# Reading a minibinder's interface, mutation by mutation

The surface this binder covers is a patchwork of helix, a little strand and stretches of loop, with aromatic and aliphatic side chains lying among charged and polar groups. It belongs to a winged helix-turn-helix DNA-binding protein from Halobacteria, and the sequence used here may be just one domain of it.

Target sequence: MRQRADWMSYPADDTILELLRDYGNLTPSAIESLGGPSKSWAQNRLPVLARYGMVGRIHRGLYYISTLGVGYLDEHVDATELSERDEPLGPEDRPEFVYVTDNDE

The binder is an 88-residue helical minibinder.

Starting sequence: MSPEEKKRIGQAQIKEVFYGILRAYERGKSESVAEMIMSQAYDFMKLYATEEELIEMIKEVAELAGFSEETTETVIRVLKKVVKADEQ

Each variant is built on the best design so far, the working design, and compared with it. All structures and outcomes here are computed predictions, unverified by measurement.

## 1. K15G+R23A

Is the predicted effect of K15G+R23A on affinity positive, negative or null? Strongly negative, so the starting sequence remains the working design.

Both positions lie in the binder's first helix. K15 only grazes target Y99, but R23 hydrogen-bonds to the backbone of target D22, rests against target Y23 and forms a salt bridge with target D102. The variant cannot be placed reliably on the target. Alanine lacks arginine's reach and charge, and glycine tends to destabilize helices, so either mutation could be responsible.

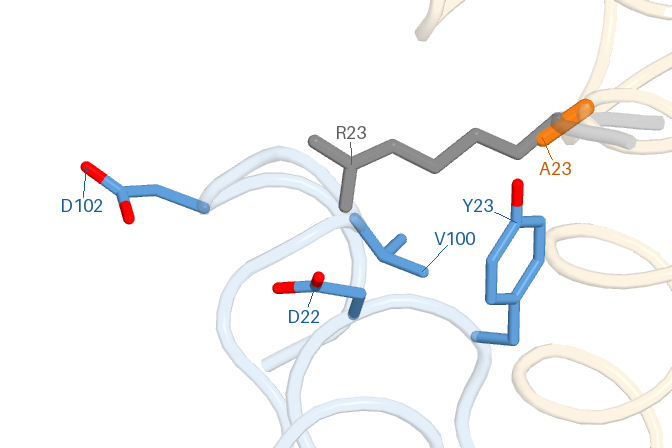
R23A beside target D22, Y23, V100 and D102, with the old side chain in gray, the new one in orange and target residues in blue. In every panel, a dashed line is a polar contact in that particular model; only those that persist from model to model count as bonds in the text.

## 2. Y19S+R23Y

After Y19S+R23Y, how well is the binder expected to bind? Far less well than before, and the pair is dropped.

On the first helix, binder Y19 nestles against the target's aromatic Y23, F97 and Y99 and hydrogen-bonds to the backbone of its V100. Serine is probably too small to fill that space, while tyrosine at binder position 23 cannot replace the salt bridge to target D102. With no dependable structure for the new complex, both explanations remain inferences.

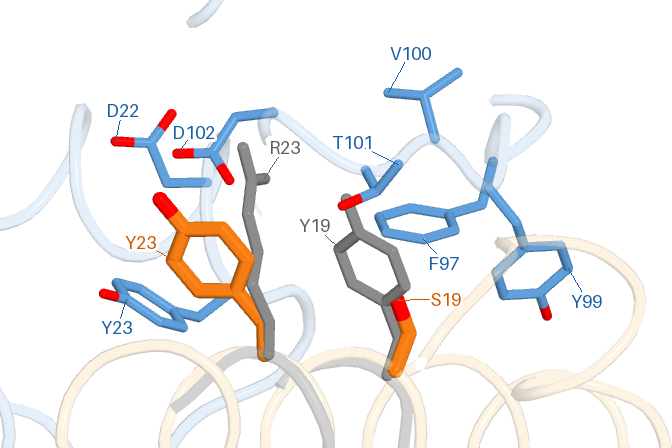
Y19S+R23Y laid onto the earlier design's pose, near target D22, Y23, F97, Y99, V100 and D102.

## 3. I9V+K15Y

Is the I9V+K15Y variant predicted to bind more tightly than the working design? No, much less tightly, so neither mutation stays.

These first-helix residues are peripheral: I9 brushes target P91 and E92, and K15 brushes target Y99. Such faint contacts do not explain so large a loss, and the variant's own position on the target is uncertain.

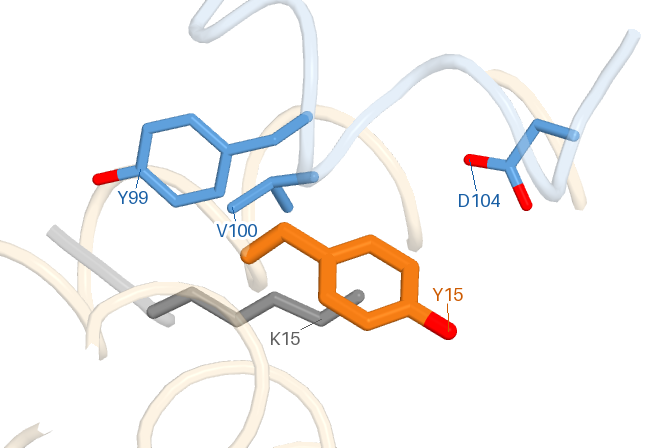
K15Y with target Y99, V100 and D104.

## 4. Q13E+R27Y

Would Q13E+R27Y strengthen the binder's grip? No, the modelled grip weakens, and the working design stands.

In the first helix, Q13 makes a backbone hydrogen bond to target N25 and lies against target I58 and R94. Binder R27 hydrogen-bonds to target Y23 and pairs with the charge of target D102. No clear binding arrangement emerges for the variant. Both mutations make the binder more negative, which may be unwelcome on a target rich in acidic residues.

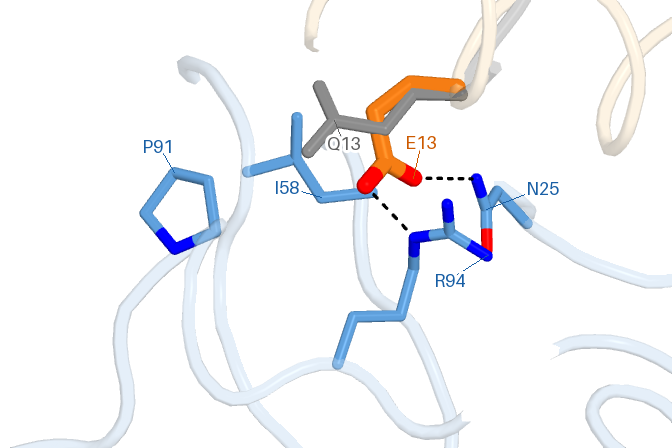
Q13E among target N25, I58, P91 and R94.

## 5. I37F

Could I37F boost affinity? No, predicted binding stays about level, and I37 is retained.

This second-helix position touches target A30 and L34 with either side chain. Elsewhere, binder R23 and R27 gain salt bridges to target D22, without a net benefit. The site seems to accommodate a larger hydrophobic group, but the ring finds no new partner.

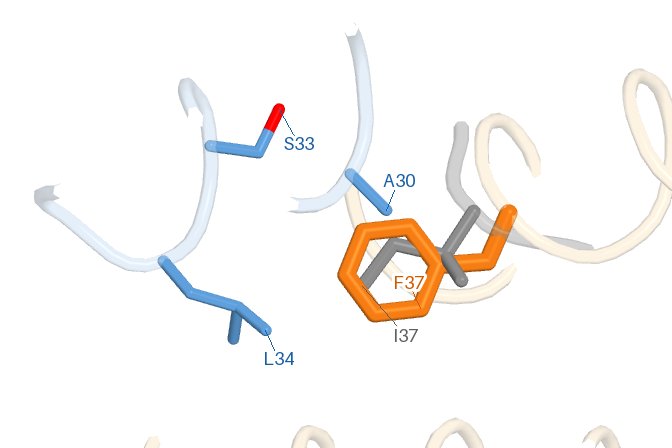
I37F facing target A30, S33 and L34.

## 6. E16D

True or false: with E16D, the binder no longer binds as well as the working design? False; it is predicted to bind better, and E16D is carried forward.

In the first helix, E16 hydrogen-bonds to target N25, lies against the target's N25, R94 and F97, and forms a salt bridge with that arginine. Aspartate, one carbon shorter, keeps the salt bridge while giving up the packing against R94, and its backbone now bonds to the backbone of N25. Binder Q13 also gains hydrogen bonds to target N25 and R94, and binder R23 reaches target V100. The shorter side chain may let the helix settle more snugly against the target's loops.

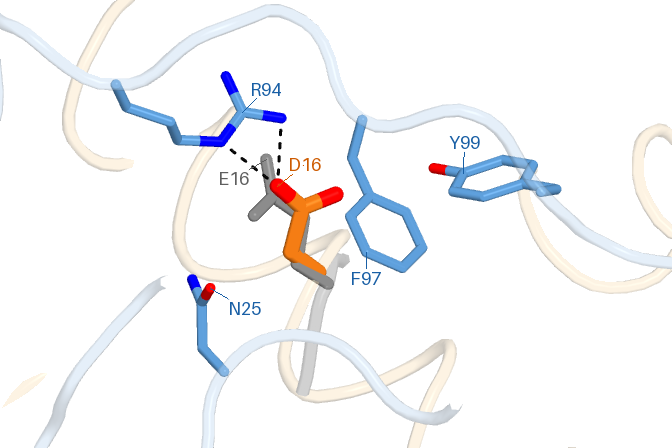
E16D with target N25, R94, F97 and Y99.

## 7. F44S

Does F44S have a positive, negative or null effect on computed affinity? A large negative one, so F44 stays.

From the second helix, F44 covers I58, H59 and L62 on the target's strands. Small, polar serine offers little to this largely hydrophobic patch, and the variant has no trustworthy docked structure. Because the mutation comes alone, it suggests that the ring is an important anchor.

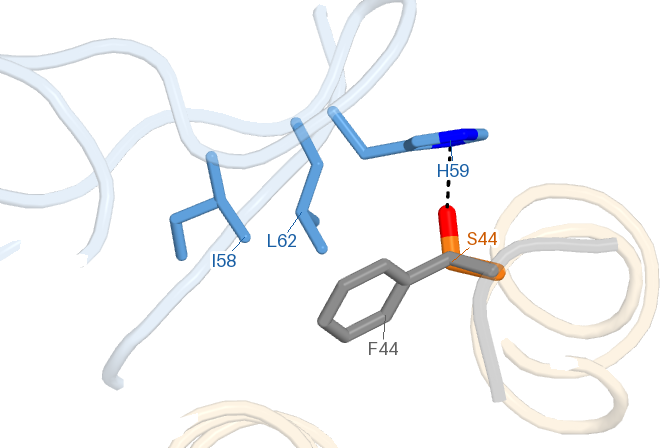
F44S opposite target I58, H59 and L62.

## 8. D16S

How well does the binder bind after D16S? Less well than before, by prediction, and D16 is kept.

Serine at this first-helix position still hydrogen-bonds to target N25 and R94. However, it gives up aspartate's salt bridge, the backbone-to-backbone bond with N25, and the packing against target N25 and F97. Binder R23 also loses touch with target V100, and binder A65 with target Y99. The hydroxyl's bonds apparently cannot make up the difference.

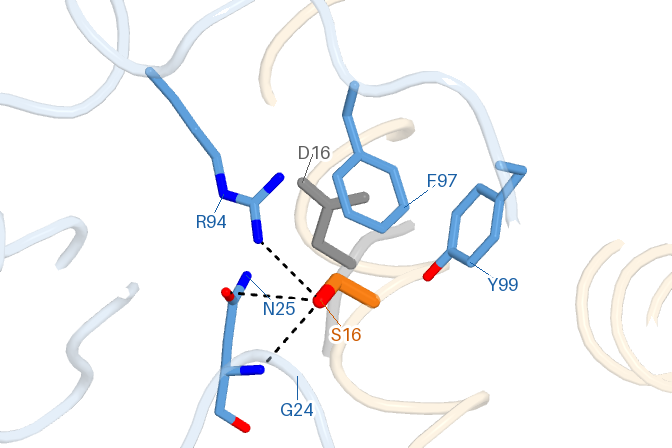
D16S near target G24, N25, R94, F97 and Y99.

## 9. I9V+I37L

Does I9V+I37L bind more tightly than the working design? No, it is modelled as binding far less tightly and is set aside.

In the working design, first-helix I9 rests on target P91 and E92, whereas the shorter valine reaches only P91. Second-helix position 37 touches target A30 before and after. Binder Q40 gains a hydrogen bond to the backbone of A30, but the backbone bond between binder D16 and target N25 disappears, as does binder M36's contact with target S29. These modest changes in shape may together shift how the binder sits.

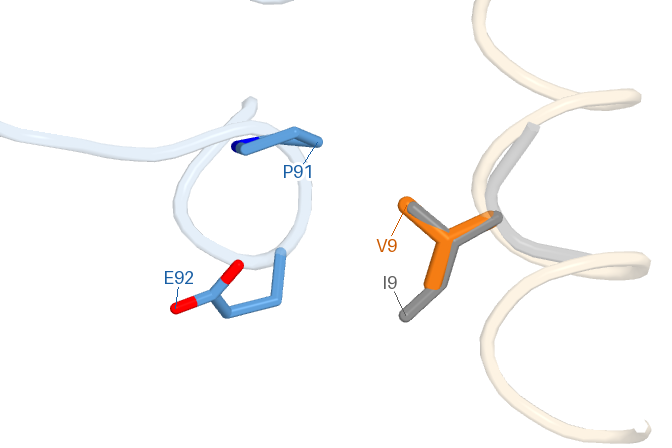
I9V beside target P91 and E92.

## 10. D43N+L64P

Would D43N+L64P tighten the hold on the target? No, the predicted hold is much weaker, and both mutations are discarded.

Second-helix D43 only skims target H59 and R60, and asparagine makes no lasting contact. Third-helix L64 leans on target Y99, while proline merely grazes target V100. Proline lacks the backbone NH that a helix uses for hydrogen bonding, so distortion is plausible, though the pairing leaves the cause open. Binder D16 also loses its backbone bond to target N25, and binder Y19 its contact with target Y23.

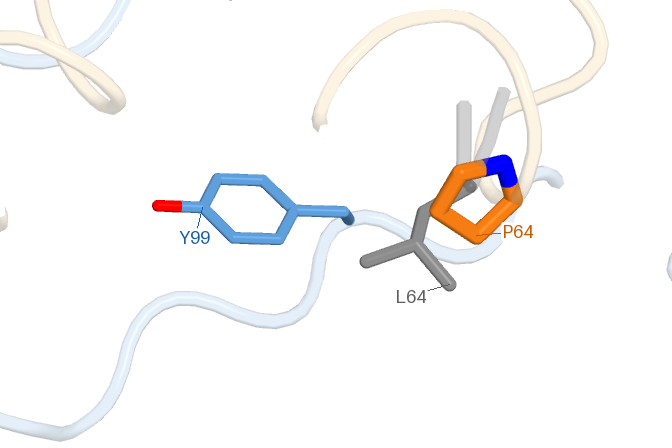
L64P next to target Y99.

## 11. A12E+F44Q

Could A12E+F44Q raise affinity? No, it is expected to reduce binding sharply, so the working design is unchanged.

First-helix A12 hardly meets target R94, while second-helix F44 sits on target I58, H59 and L62. The variant's placement is too uncertain to read new contacts. Trading the ring for polar glutamine echoes F44S, although the added glutamate may contribute too.

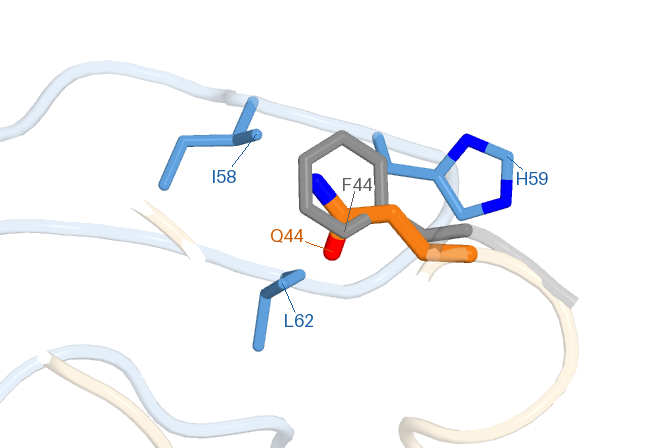
F44Q with target I58, H59 and L62.

## 12. A65S

True or false: A65S leaves the binder binding less well than the working design? True, according to the prediction, and alanine stays.

Third-helix A65 sits against target Y99, but serine only brushes target Y99 and V100, and neighboring binder L64 loses its contact with Y99. New hydrogen bonds appear from binder D16 to target Y99 and from binder K29 to the backbone of target S33, without rescuing the variant. A nonpolar methyl group probably suits the aromatic surface better than a hydroxyl.

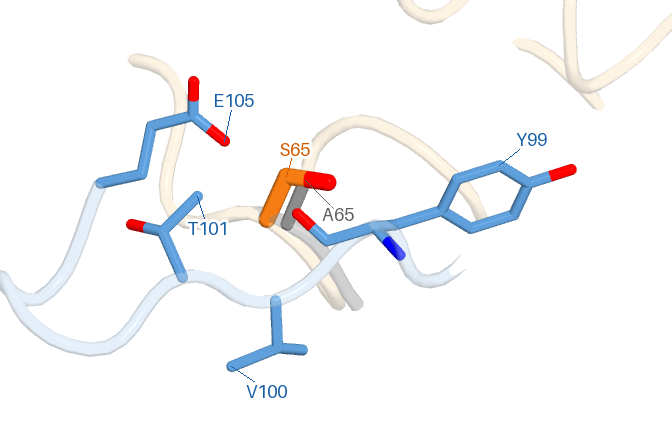
A65S near target Y99, V100, T101 and E105.

## 13. V17I+F44Y

Is the modelled effect of V17I+F44Y on affinity positive, negative or null? Negative, so this variant is not adopted.

First-helix position 17 still touches target L62, and second-helix position 44 still covers target I58, H59 and L62. What disappears is the backbone bond between binder D16 and target N25. Extra bulk around L62 might nudge the first helix, but this pair cannot show which mutation is responsible.

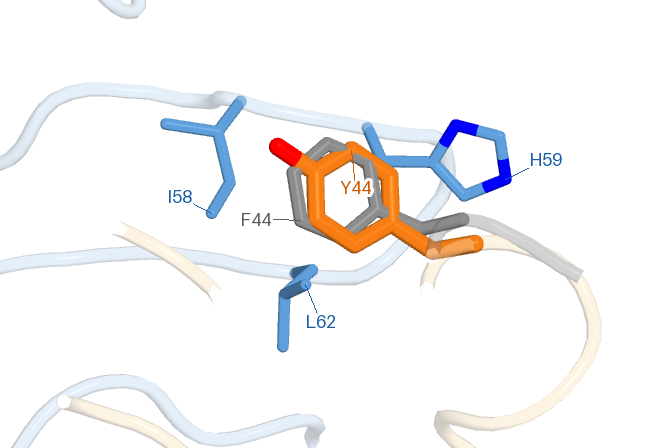
F44Y against target I58, H59 and L62.

## 14. D16N+F44Y

After D16N+F44Y, how well is the binder predicted to bind? Far better than before, and both mutations enter the working design.

On the first helix, asparagine surrenders the salt bridge to target R94 but keeps the backbone bond with target N25. It adds hydrogen bonds to the backbone of target E96 and V98, and packs against target Y99 as well as N25 and F97. Nearby, binder I9 gains contact with target P95, and binder A12 with target E96. On the second helix, Y44 has the same partners as F44.

Unlike aspartate, asparagine's side chain can both donate and accept hydrogen bonds, which plausibly suits a loop's exposed backbone. The contact changes cluster there, but D16N is not tested alone, so the gain belongs to the pair.

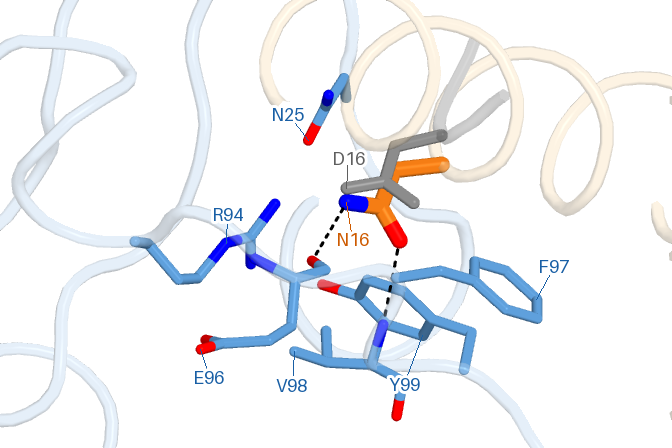
D16N among target N25, R94, E96, F97, V98 and Y99.

## 15. M1R+N16W

Does the M1R+N16W variant bind more tightly than the working design? No, its computed binding is weaker, and it is left behind.

Binder position 1, in the terminal loop, only skims target E92 with either residue. In the first helix, W16 lies against target N25, R94 and F97 and still bonds to the backbone of target E96, but lacks asparagine's bonds to the backbones of target N25 and V98. Binder A12 and Y19 gain packing against target F97, yet this site seems to favor a compact polar fit over bulk.

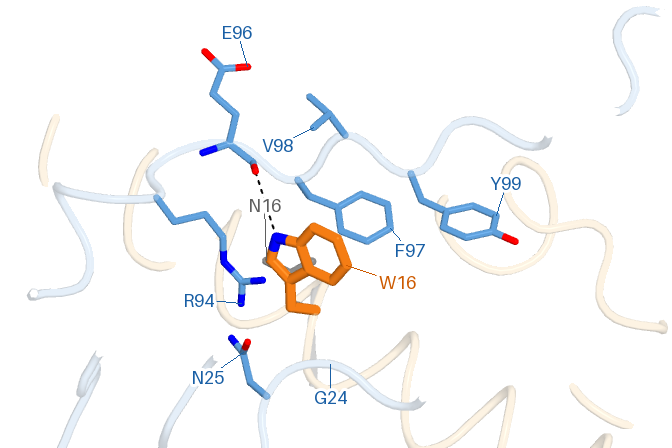
N16W with target N25, R94, E96, F97, V98 and Y99.

## 16. I37M+A41T

Would I37M+A41T strengthen the grip? Yes, predicted binding strengthens, and both mutations are carried forward.

Both lie in the second helix. Methionine keeps isoleucine's contact with target A30, while threonine reaches target L62 from a position where alanine had no stable partner. Binder Y44 lets go of L62, and binder V33 gains contact with target S33. Threonine may fill a gap while flexible methionine lets the helix adjust, though their contributions cannot be separated.

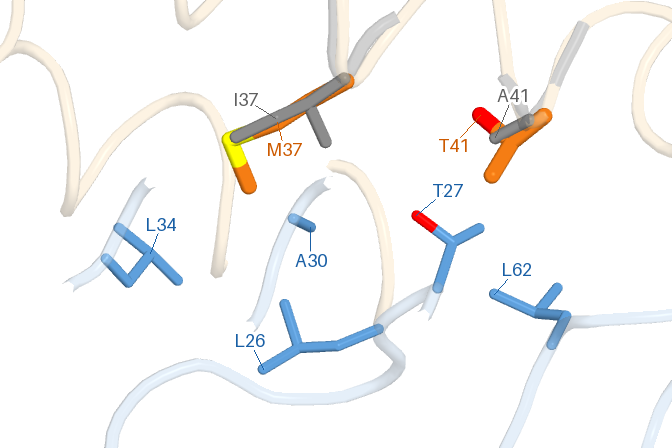
I37M+A41T facing target L26, T27, A30, L34 and L62.

## 17. Y19W+Y44L

Could Y19W+Y44L boost binding? No, affinity is expected to fall, so both tyrosines remain.

On the first helix, tryptophan keeps Y19's contacts with target Y23 and Y99 and spreads onto target D22, G24 and F97. On the second, leucine holds target H59 but loses target I58. Hydrogen bonds also vanish from binder R8 and N16 to the backbones of target P95 and E96, respectively. The wider footprint at position 19 apparently does not offset these losses.

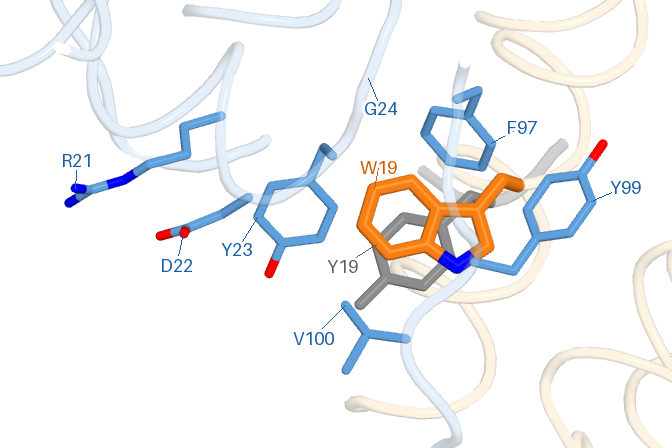
Y19W near target D22, Y23, G24, F97 and Y99.

## 18. Q13N

True or false: with Q13N, the binder falls behind the working design? False; it is predicted to bind about as well, and Q13 stays.

Both amides at this first-helix position make a backbone hydrogen bond to target N25 and touch target I58. The shorter asparagine bonds to the backbone of target P91 instead of R94. Binder R8 loses its links to target P95 and E96, while binder N16 gains a hydrogen bond to target Y99 and binder Y19 meets target F97. The exchanges seem roughly to cancel.

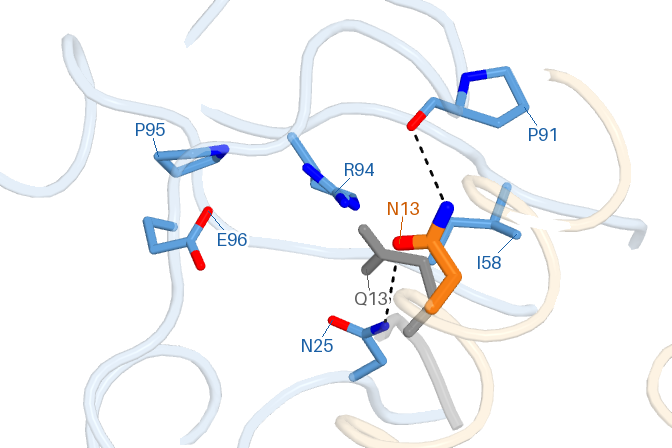
Q13N with target N25, I58, P91, R94, P95 and E96.

## 19. K15W+M36I

Is the expected effect of K15W+M36I on affinity positive, negative or null? Negative, and neither mutation is kept.

In the working design, first-helix K15 lies against target F97, but tryptophan finds no consistent partner. Second-helix position 36 touches target S29 either way. Binder M37 and Y44 gain contacts with target L34 and L62, while binder R8 and I9 lose their hold on target P95, and R8 its salt bridge to target E96. The first helix may be sitting less well against that loop.

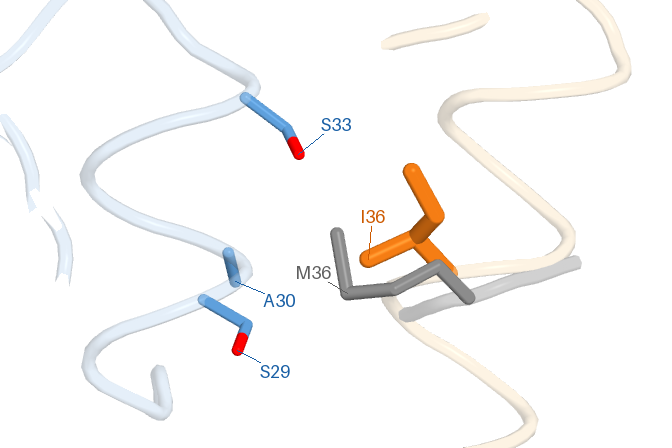
M36I beside target S29, A30 and S33.

## The resulting design

The best design overall is variant 16, which differs from the start by E16N+I37M+A41T+F44Y. It is predicted to bind far better than the starting binder, and its interface is modelled with confidence.

Final sequence: MSPEEKKRIGQAQIKNVFYGILRAYERGKSESVAEMMMSQTYDYMKLYATEEELIEMIKEVAELAGFSEETTETVIRVLKKVVKADEQ

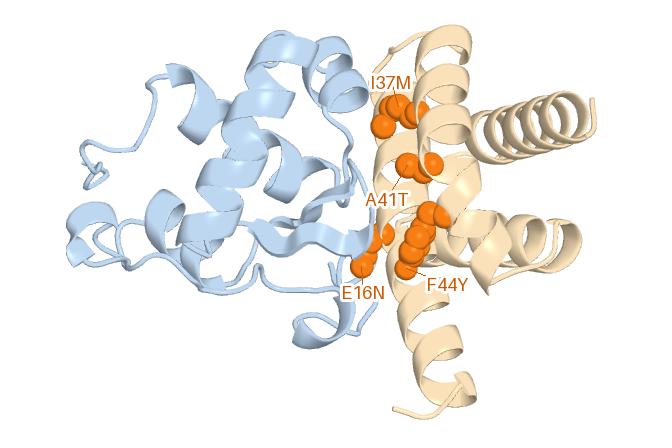
The whole final complex, with the target in pale blue, the binder in pale orange and side chains that differ from the start as orange spheres.

## What this target wants from a binder

The predictions favor a first helix lying close to the target's loops, with binder positions 16 and 20 bonding backbone to backbone with target N25 and Y23. Position 16 does best with a compact polar side chain: aspartate beats glutamate and serine, and asparagine, together with Y44, does better still. Position 13 accepts either amide. The favored helix also retains I9 against the target's prolines, K15 against target F97, aromatic Y19 against target Y23 and Y99, and R23 beside target D22, although the evidence for these comes from paired mutations.

On the second helix, the predictions favor an aromatic ring at position 44 over target I58 and H59, and the combination of hydrophobic M37 on target A30 with T41 on target L62. On the third, they favor alanine over serine at position 65.

The modelled losses argue against serine or glutamine at position 44 and, more tentatively, against introducing glycine at 15 or proline at 64. Bulk alone is no remedy either: every variant that introduces a tryptophan is predicted to bind less well, even where the larger ring touches more of the target.